# Reading a minibinder's interface with glycine cleavage system H protein

The binder covers a patch of glycine cleavage system H protein, from Pseudomonadota, where β-strands expose a methionine and a phenylalanine among acidic side chains. Beside them lies a short, partly helical stretch containing arginine, glycine and glutamate.

Target sequence: MHSDYPEDRLYHPDALWLMPQGDGEALIGINHHAQKSLGPVMFVDLPRVGAGIRQHAPLGTIESRKAVSDMIAPASGTVLAVNPRLRGEPALLNSDPYGEGWALRVRLAAPADSSGLLAAGDYVKQLVGTGGR

Starting binder, 87 residues: MERRLRLTLANGRILYIEATKRRSRSGRPYFLLALEDEDGNALRYFNEDADEDEELTEERFRSLSREFVDILRERFPEYASLEIEFE

Predicted structure:
Amino acid sequence: MHSDYPEDRLYHPDALWLMPQGDGEALIGINHHAQKSLGPVMFVDLPRVGAGIRQHAPLGTIESRKAVSDMIAPASGTVLAVNPRLRGEPALLNSDPYGEGWALRVRLAAPADSSGLLAAGDYVKQLVGTGGR
Amino acid sequence: MERRLRLTLANGRILYIEATKRRSRSGRPYFLLALEDEDGNALRYFNEDADEDEELTEERFRSLSREFVDILRERFPEYASLEIEFE
């Protein structure tokens, strides 16, 4: 369970992770729980470079044959880049959600707000409490 | 309109690319291409933004399919010999 949730980043309760990169930048992606629940991903709808995102608000959607889910922004900021590989290889979200399957790079509006984000251990506790076995 | 191309690997295995135009939950149109085996199981996906009124023409489909095949050959050893069949 813990190996599926790296400790070097923070987690939004609705399954997106945020990994600070220095200089006020961060990477954002989906976690193991999200990719498992979705199954094979067909399409991800991400904001354009330069768009704003707001913590706790939808930033985009992920579509699989099984489900369509909102991506809830883990932090507020401005989109610097979107992962260009997800167009031709959306399954990277399933196979390497914490690495090559990253979704966005953003410039944070402020340092990551820990009041809205969980360390890996606390995220795992949330899953057990909601039946995320 | 759904479109389909037949592909072969050097070992004789047959695959297909099928494509459809879809609309995301937010209403953004896109083309979805799927690499499928003979049983219809989706193995890989590719997508591309579409304009609101853009139809998936034969020319557009073949262009996207070649792009998809190039990615497959480049990134996946099992698809390195993939070839589009022409009729």
């Amino acid at each position: 369970m813990h190996s599926d949730y790296p400790e070097d980043r923070l987690y939004h309760p609705d399954a997106l992770w945020l990994m600070p990169q220095g200089d006020g930048e961060a990477l954002i992606g989906i976690n193991h729980h999200a990719q498992k629940s979705l199954g094979p991903v067909m399409f991800v709808d991400l904001p354009r470079v330069g768009a704003g995102i707001r913590q706790h608000a939808p930033l985009g959607t992920i579509e699989s044959r099984k489900a369509v889910s909102d991506m809830i922004a883990p932090a507020s900021g401005t989109v610097l880049a979107v992962n260009p590989r997800l167009r031709g290889e959306p399954a990277l979200l399933n196979s390497d959600p914490y690495g090559e399957g990253w979704a966005l790079r953003v410039r944070l509006a402020a340092p990551a707000d820990s009041s809205g984000l969980l360390a890996a251990g606390d995220y795992v506790k949330q899953l057990v409490g909601t039946g995320g076995r | 309109m759904e479109r389909r191309l037949r592909l072969t690997l050097a070992n004789g295995r047959i695959l297909y690319i099928e494509a459809t135009k879809r609309r995301s939950r937010s209403g953004r149109p896109y083309f979805l291409l799927a690499l499928e085996d003979e049983d219809g199981n989706a193995l890989r996906y590719f997508n591309e933004d579409a304009d609101e009124d853009e139809e998936l023409t034969e020319e557009r489909f073949r262009s996207l399919s070649r792009e998809f095949v190039d990615i497959l050959r480049e990134r996946f050893p099992e698809y390195a010999s993939l070839e589009i069949e022409f009729e």

At the start, the binder's second, third and fourth strands lie over target Met42 and Phe43. A binder loop reaches target Asp45 and Asp70, while the binder's helix meets target Gly88 and Glu89. All structures and binding effects described here are computed predictions, with no laboratory measurement behind them. Each candidate mutates the current lead, meaning the best binder so far, and is compared with it.

## 1. p.Ser24Ala

Provided p.Ser24Ala is present, the binder's hold on the target is predicted to tighten greatly. Both side chains, on the second strand, rest against target Phe43, and a small nonpolar methyl plausibly suits that ring better than a hydroxyl does. Although binder Arg25 loses a backbone hydrogen bond to target Glu63, this candidate becomes the current lead.

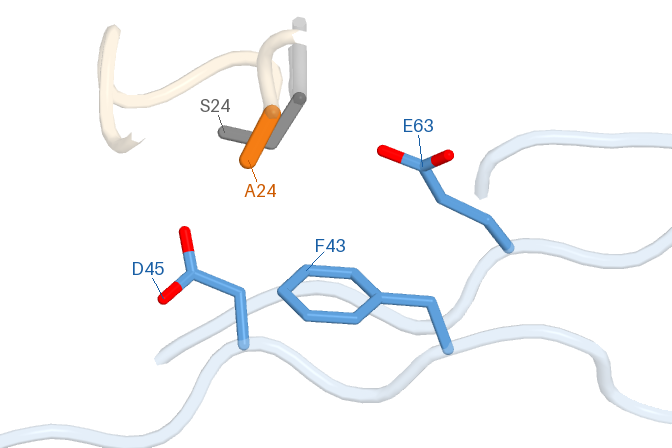
The p.Ser24Ala site, with the old side chain gray, the new one orange, and target Phe43, Asp45 and Glu63 blue. Dashes in these pictures mark polar contacts in a single prediction; the discussion ignores those that don't recur across predictions.

## 2. p.Tyr45Ile

The binder with p.Tyr45Ile is a much weaker predicted hit than the current lead. The fourth-strand tyrosine lies against target Met42 and Arg65, whereas isoleucine yields no reliable complex. A shorter, branched side chain probably cannot replace the broad ring, so tyrosine stays.

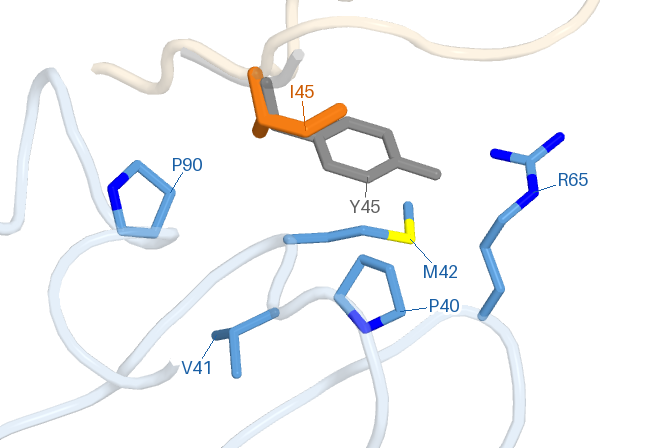
The p.Tyr45Ile site near target Val41, Met42 and Arg65.

## 3. p.Phe46Asn

The p.Phe46Asn variant is expected to associate far less readily than the current lead. Phenylalanine, also on the fourth strand, covers target Gly88, but with asparagine the binder's placement becomes uncertain. Glycine leaves backbone exposed for a flat ring to lie on, which a small polar amide may cover poorly.

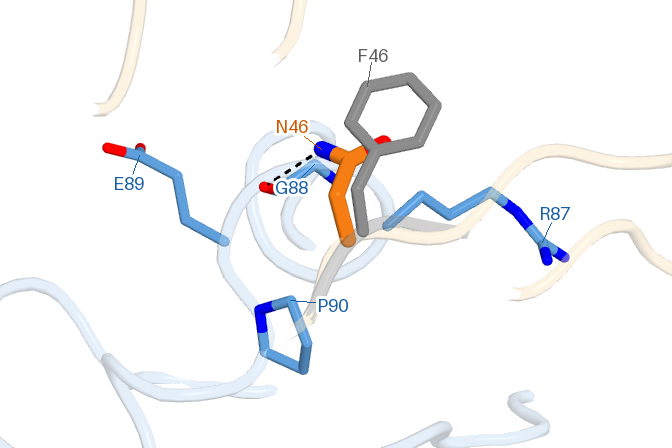
The p.Phe46Asn site beside target Arg87, Gly88 and Glu89.

## 4. p.Asn47Ser

Given p.Asn47Ser, predicted binding rises. The fourth-strand asparagine touches target Phe43 and Arg87 and hydrogen-bonds to the backbones of target Met42 and Arg87. Serine keeps only the Phe43 contact and a backbone-to-backbone bond with Arg87.

Nearby, binder Phe46 gains contact with target Arg87, while binder Tyr45 and Ile71 lose target Arg65 and Gly88, respectively. The smaller residue may let the strand settle more comfortably, outweighing the lost bonds. Ser47 joins Ala24 in the current lead.

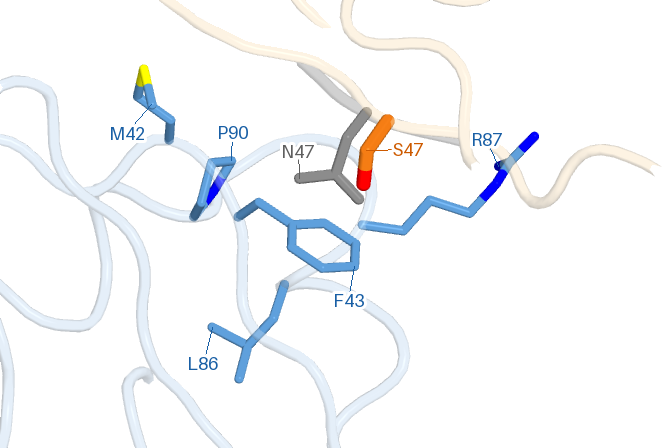
The p.Asn47Ser site among target Met42, Phe43 and Arg87.

## 5. p.Leu5Thr

Honestly, the p.Leu5Thr mutant looks like a wash in the prediction. Neither residue at this first-strand position keeps contact with the target, which may explain why added polarity matters so little. The mutation is not carried forward.

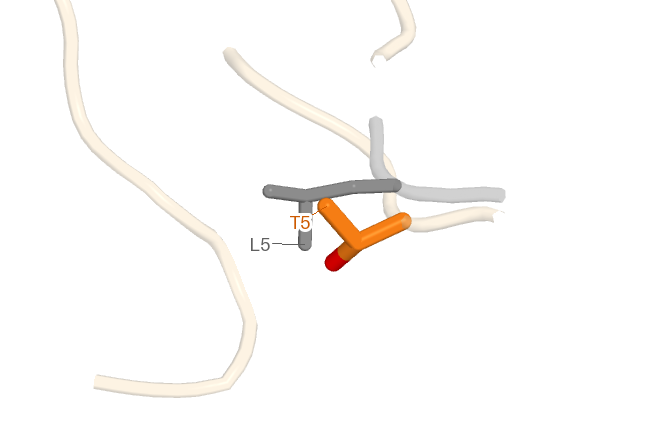
The p.Leu5Thr site, with no target residue close enough to draw.

## 6. p.Tyr30Phe

With p.Tyr30Phe in place, the binder's modelled hold loosens sharply. The third-strand ring still meets target Phe43, but its hydrogen bond to target Glu63 disappears. Because the mutation removes only the hydroxyl, that bond is the likeliest reason tyrosine is preferred.

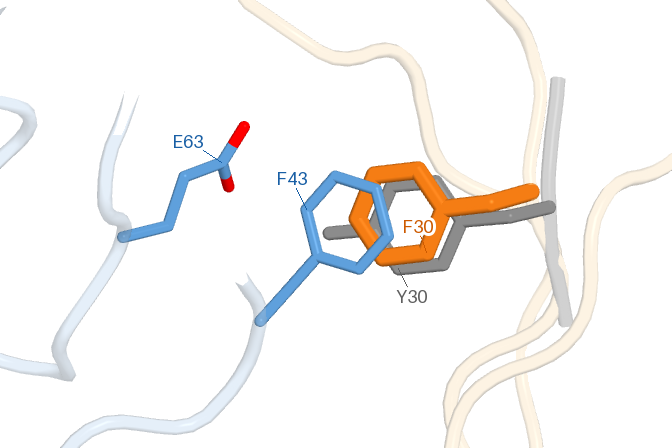
The p.Tyr30Phe site with target Phe43 and Glu63.

## 7. p.Phe46Met

The binder carrying p.Phe46Met is computed to be a far weaker hit than the current lead. Phenylalanine now rests on target Arg87 and Gly88, whereas methionine finds no lasting contact and the binder shifts position. Hydrophobicity alone seems insufficient when a flexible chain replaces this rigid ring.

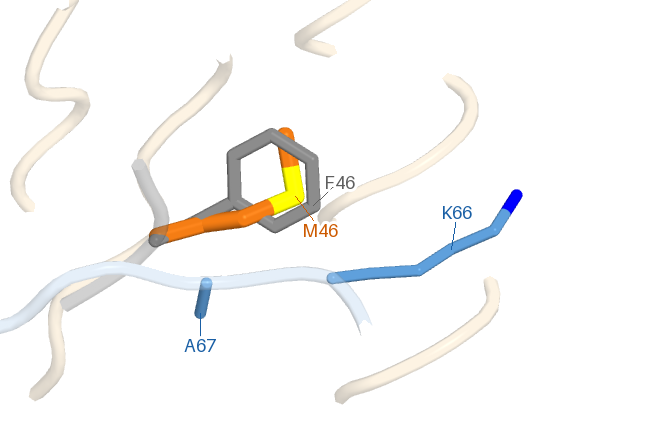
The p.Phe46Met site, with the old binder laid onto the new pose, near target Lys66 and Ala67.

## 8. p.Phe46Leu

The p.Phe46Leu variant is predicted to associate much less readily than the current lead. The ring's packing against target Arg87 and Gly88 gives way to an uncertain docking arrangement. Together with asparagine and methionine, leucine suggests that this site needs a flat aromatic face.

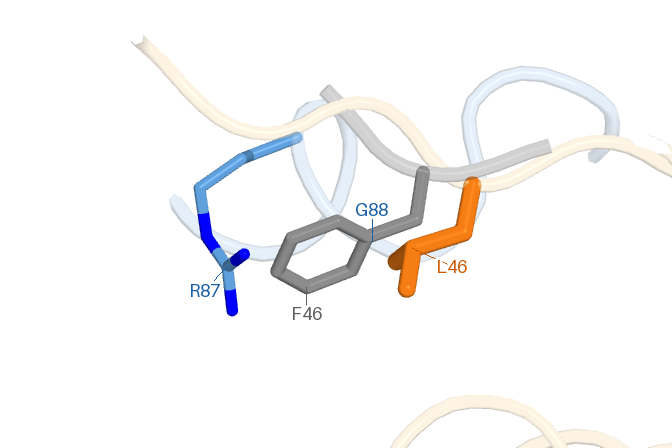
The p.Phe46Leu site beside target Arg87 and Gly88.

## 9. p.Tyr30Gln

Given p.Tyr30Gln, computed binding drops steeply. Tyrosine engages both target Phe43 and Glu63, while the glutamine variant has no dependable placement. Glutamine can donate hydrogen bonds but lacks the ring, so this position appears to need tyrosine's combination of shape, reach and hydroxyl.

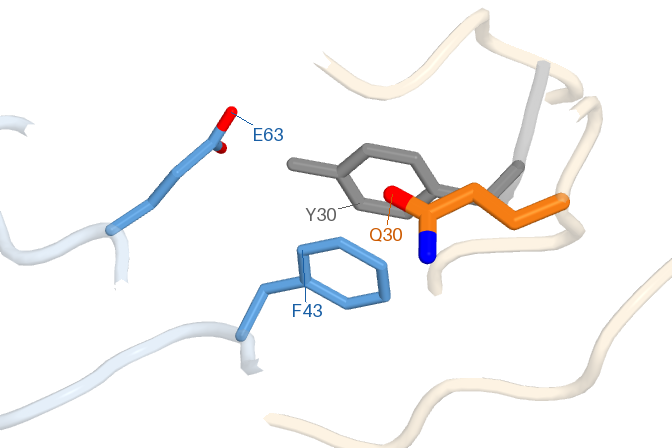
The p.Tyr30Gln site with target Phe43 and Glu63.

## 10. p.Arg25Val

Frankly, the p.Arg25Val mutant looks like a large step backward in predicted binding. The loop arginine lies along target Thr61 and Val68, hydrogen-bonds to the Val68 backbone and forms a salt bridge with target Asp70.

With valine the binder docks differently, and this residue touches target Ala34, Leu38, Ile62, Ser69 and Met71 while pairing backbones with Asp70. These contacts belong to a poorer arrangement, suggesting that arginine's length and charge help anchor the original one.

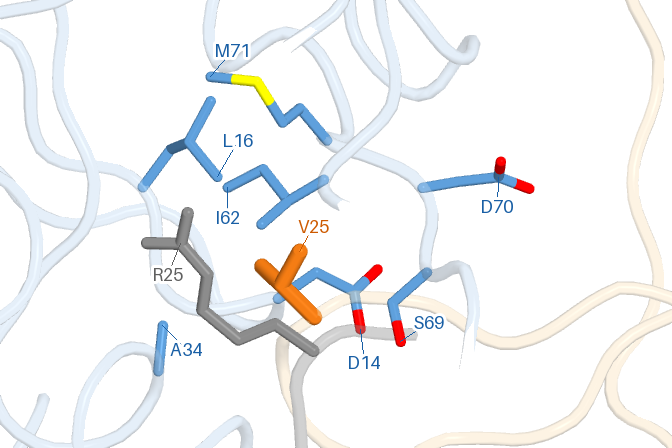
The p.Arg25Val site, with the old binder laid onto the new pose, near target Ala34, Ile62, Ser69, Asp70 and Met71.

## 11. p.Arg23Pro

Once p.Arg23Pro is present, the binder's hold is expected to loosen greatly. This second-strand arginine only grazes target Glu63, yet proline leaves no convincing complex. So faint a contact hardly explains the loss. More likely, proline distorts the strand, since it restricts backbone angles and lacks an amide hydrogen.

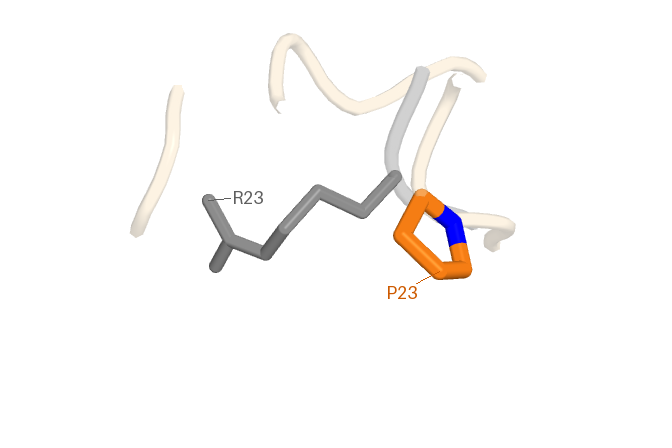
The p.Arg23Pro site, with no target residue near enough to show.

## 12. p.Arg28Leu

The binder with p.Arg28Leu makes a much weaker modelled hit than the current lead. Arginine on the third strand forms a salt bridge with target Asp45, while leucine merely brushes target Phe43 and Asp45. Losing the charge pair without gaining close packing probably accounts for the decline.

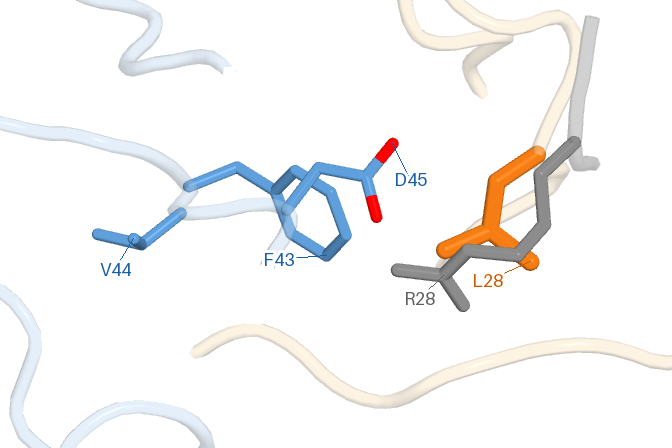
The p.Arg28Leu site near target Phe43, Val44 and Asp45.

## 13. p.Ser81Asn

The p.Ser81Asn variant is expected to associate about as readily as the current lead. One small polar residue replaces another in a loop, and neither consistently reaches the target. Serine is retained.

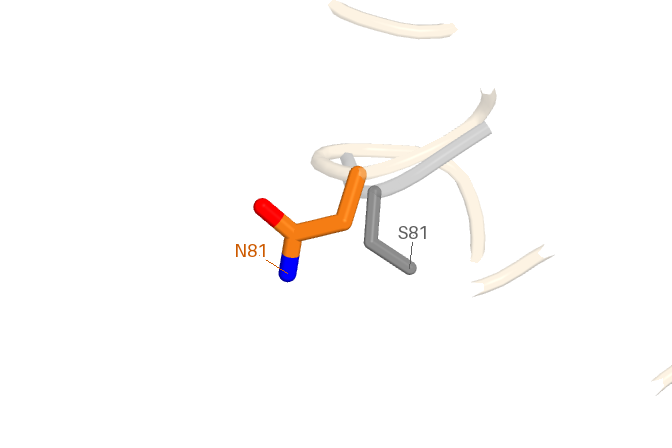
The p.Ser81Asn site, with no target residue within drawing range.

## 14. p.Phe76Ile

Given p.Phe76Ile, predicted binding falls sharply. This loop phenylalanine makes only glancing contact with target Glu89, but the isoleucine variant cannot be placed reliably. The interface contacts do not explain so large an effect, though the ring might support the binder's own fold.

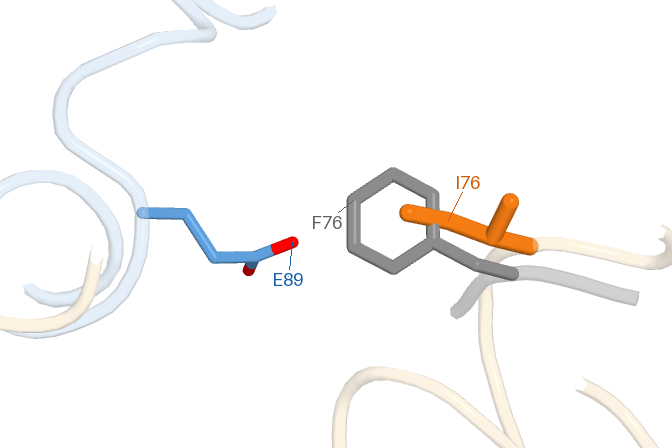
The p.Phe76Ile site beside target Glu89.

## 15. p.Ser47Met

The p.Ser47Met mutant honestly looks like a step backward in the computation. Methionine preserves serine's contact with target Phe43 and its backbone bond to target Arg87, and adds packing against target Val44, Leu86 and Arg87. The extra bulk may crowd the fourth strand's approach, consistent with serine also outranking asparagine.

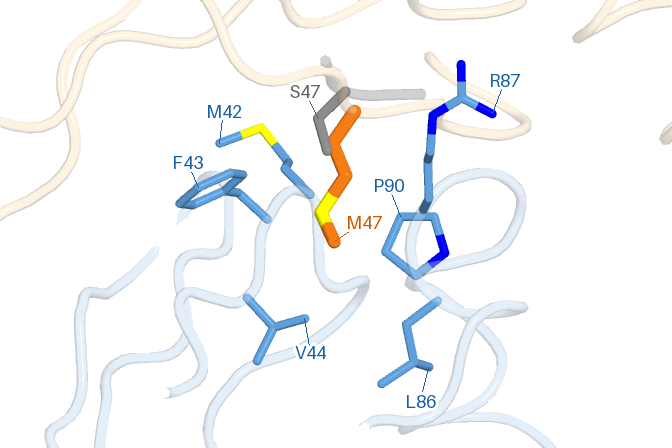
The p.Ser47Met site among target Phe43, Val44, Leu86 and Arg87.

## 16. p.Ala24Leu

Provided the binder carries p.Ala24Leu, its predicted hold loosens greatly. Alanine fits against target Phe43, whereas leucine gives no trustworthy bound structure. Taken with the serine comparison, this suggests a nonpolar site with room for little more than a methyl group.

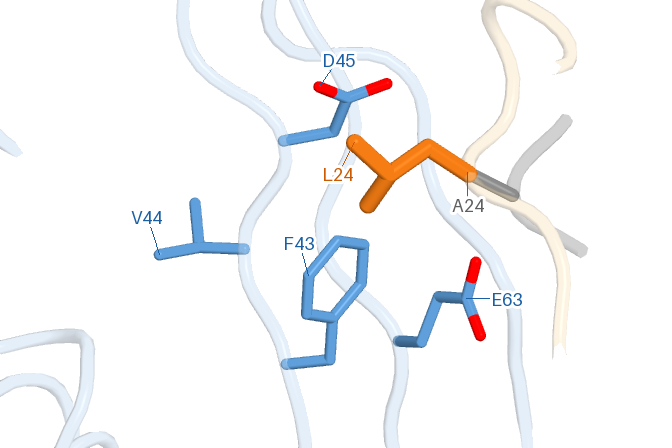
The p.Ala24Leu variant laid onto the earlier design's pose, near target Phe43, Val44, Asp45 and Glu63.

## 17. p.Arg66Glu

The binder with p.Arg66Glu is a predicted hit comparable to the current lead. Neither side chain at this helix position maintains a target contact, which probably explains why even a charge reversal is tolerated. The mutation is not kept.

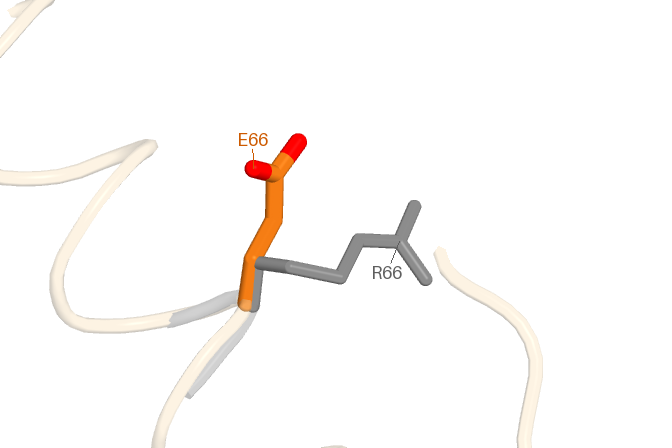
The p.Arg66Glu site, with no target residue close enough to appear.

## What this target wants from a binder

The best design overall is p.Ser24Ala + p.Asn47Ser, which ranks far above the start and has a confidently predicted interface.

Final sequence: MERRLRLTLANGRILYIEATKRRARSGRPYFLLALEDEDGNALRYFSEDADEDEELTEERFRSLSREFVDILRERFPEYASLEIEFE

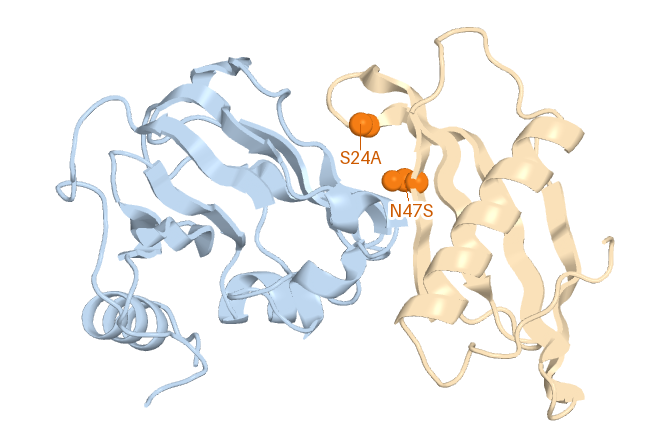
The whole final complex, with the target pale blue, the binder pale orange and the side chains of p.Ser24Ala + p.Asn47Ser as orange spheres.

The predictions favor aromatic side chains at the center of the interface. Binder Tyr45 covers target Met42, binder Phe46 lies over target Arg87 and Gly88, and binder Tyr30 meets target Phe43 while hydrogen-bonding to target Glu63. Beside target Phe43 they prefer small residues: alanine at binder position 24 and serine at 47, whose backbone pairs with that of target Arg87.

Around this center, they favor complementary charges, with binder Arg25 facing target Asp70 and binder Arg28 facing target Asp45. The final model also has salt bridges from binder Arg22 to target Glu63, binder Glu48 and Glu67 to target Arg87, and binder Arg75 to target Glu89, although no candidate tests these.

The predictions argue against bulk at binder positions 24 and 47, nonpolar replacements for binder Arg25 and Arg28, and proline at position 23. They likewise favor keeping the binder's Tyr30 hydroxyl and its rings at positions 30, 45, 46 and even the peripheral 76.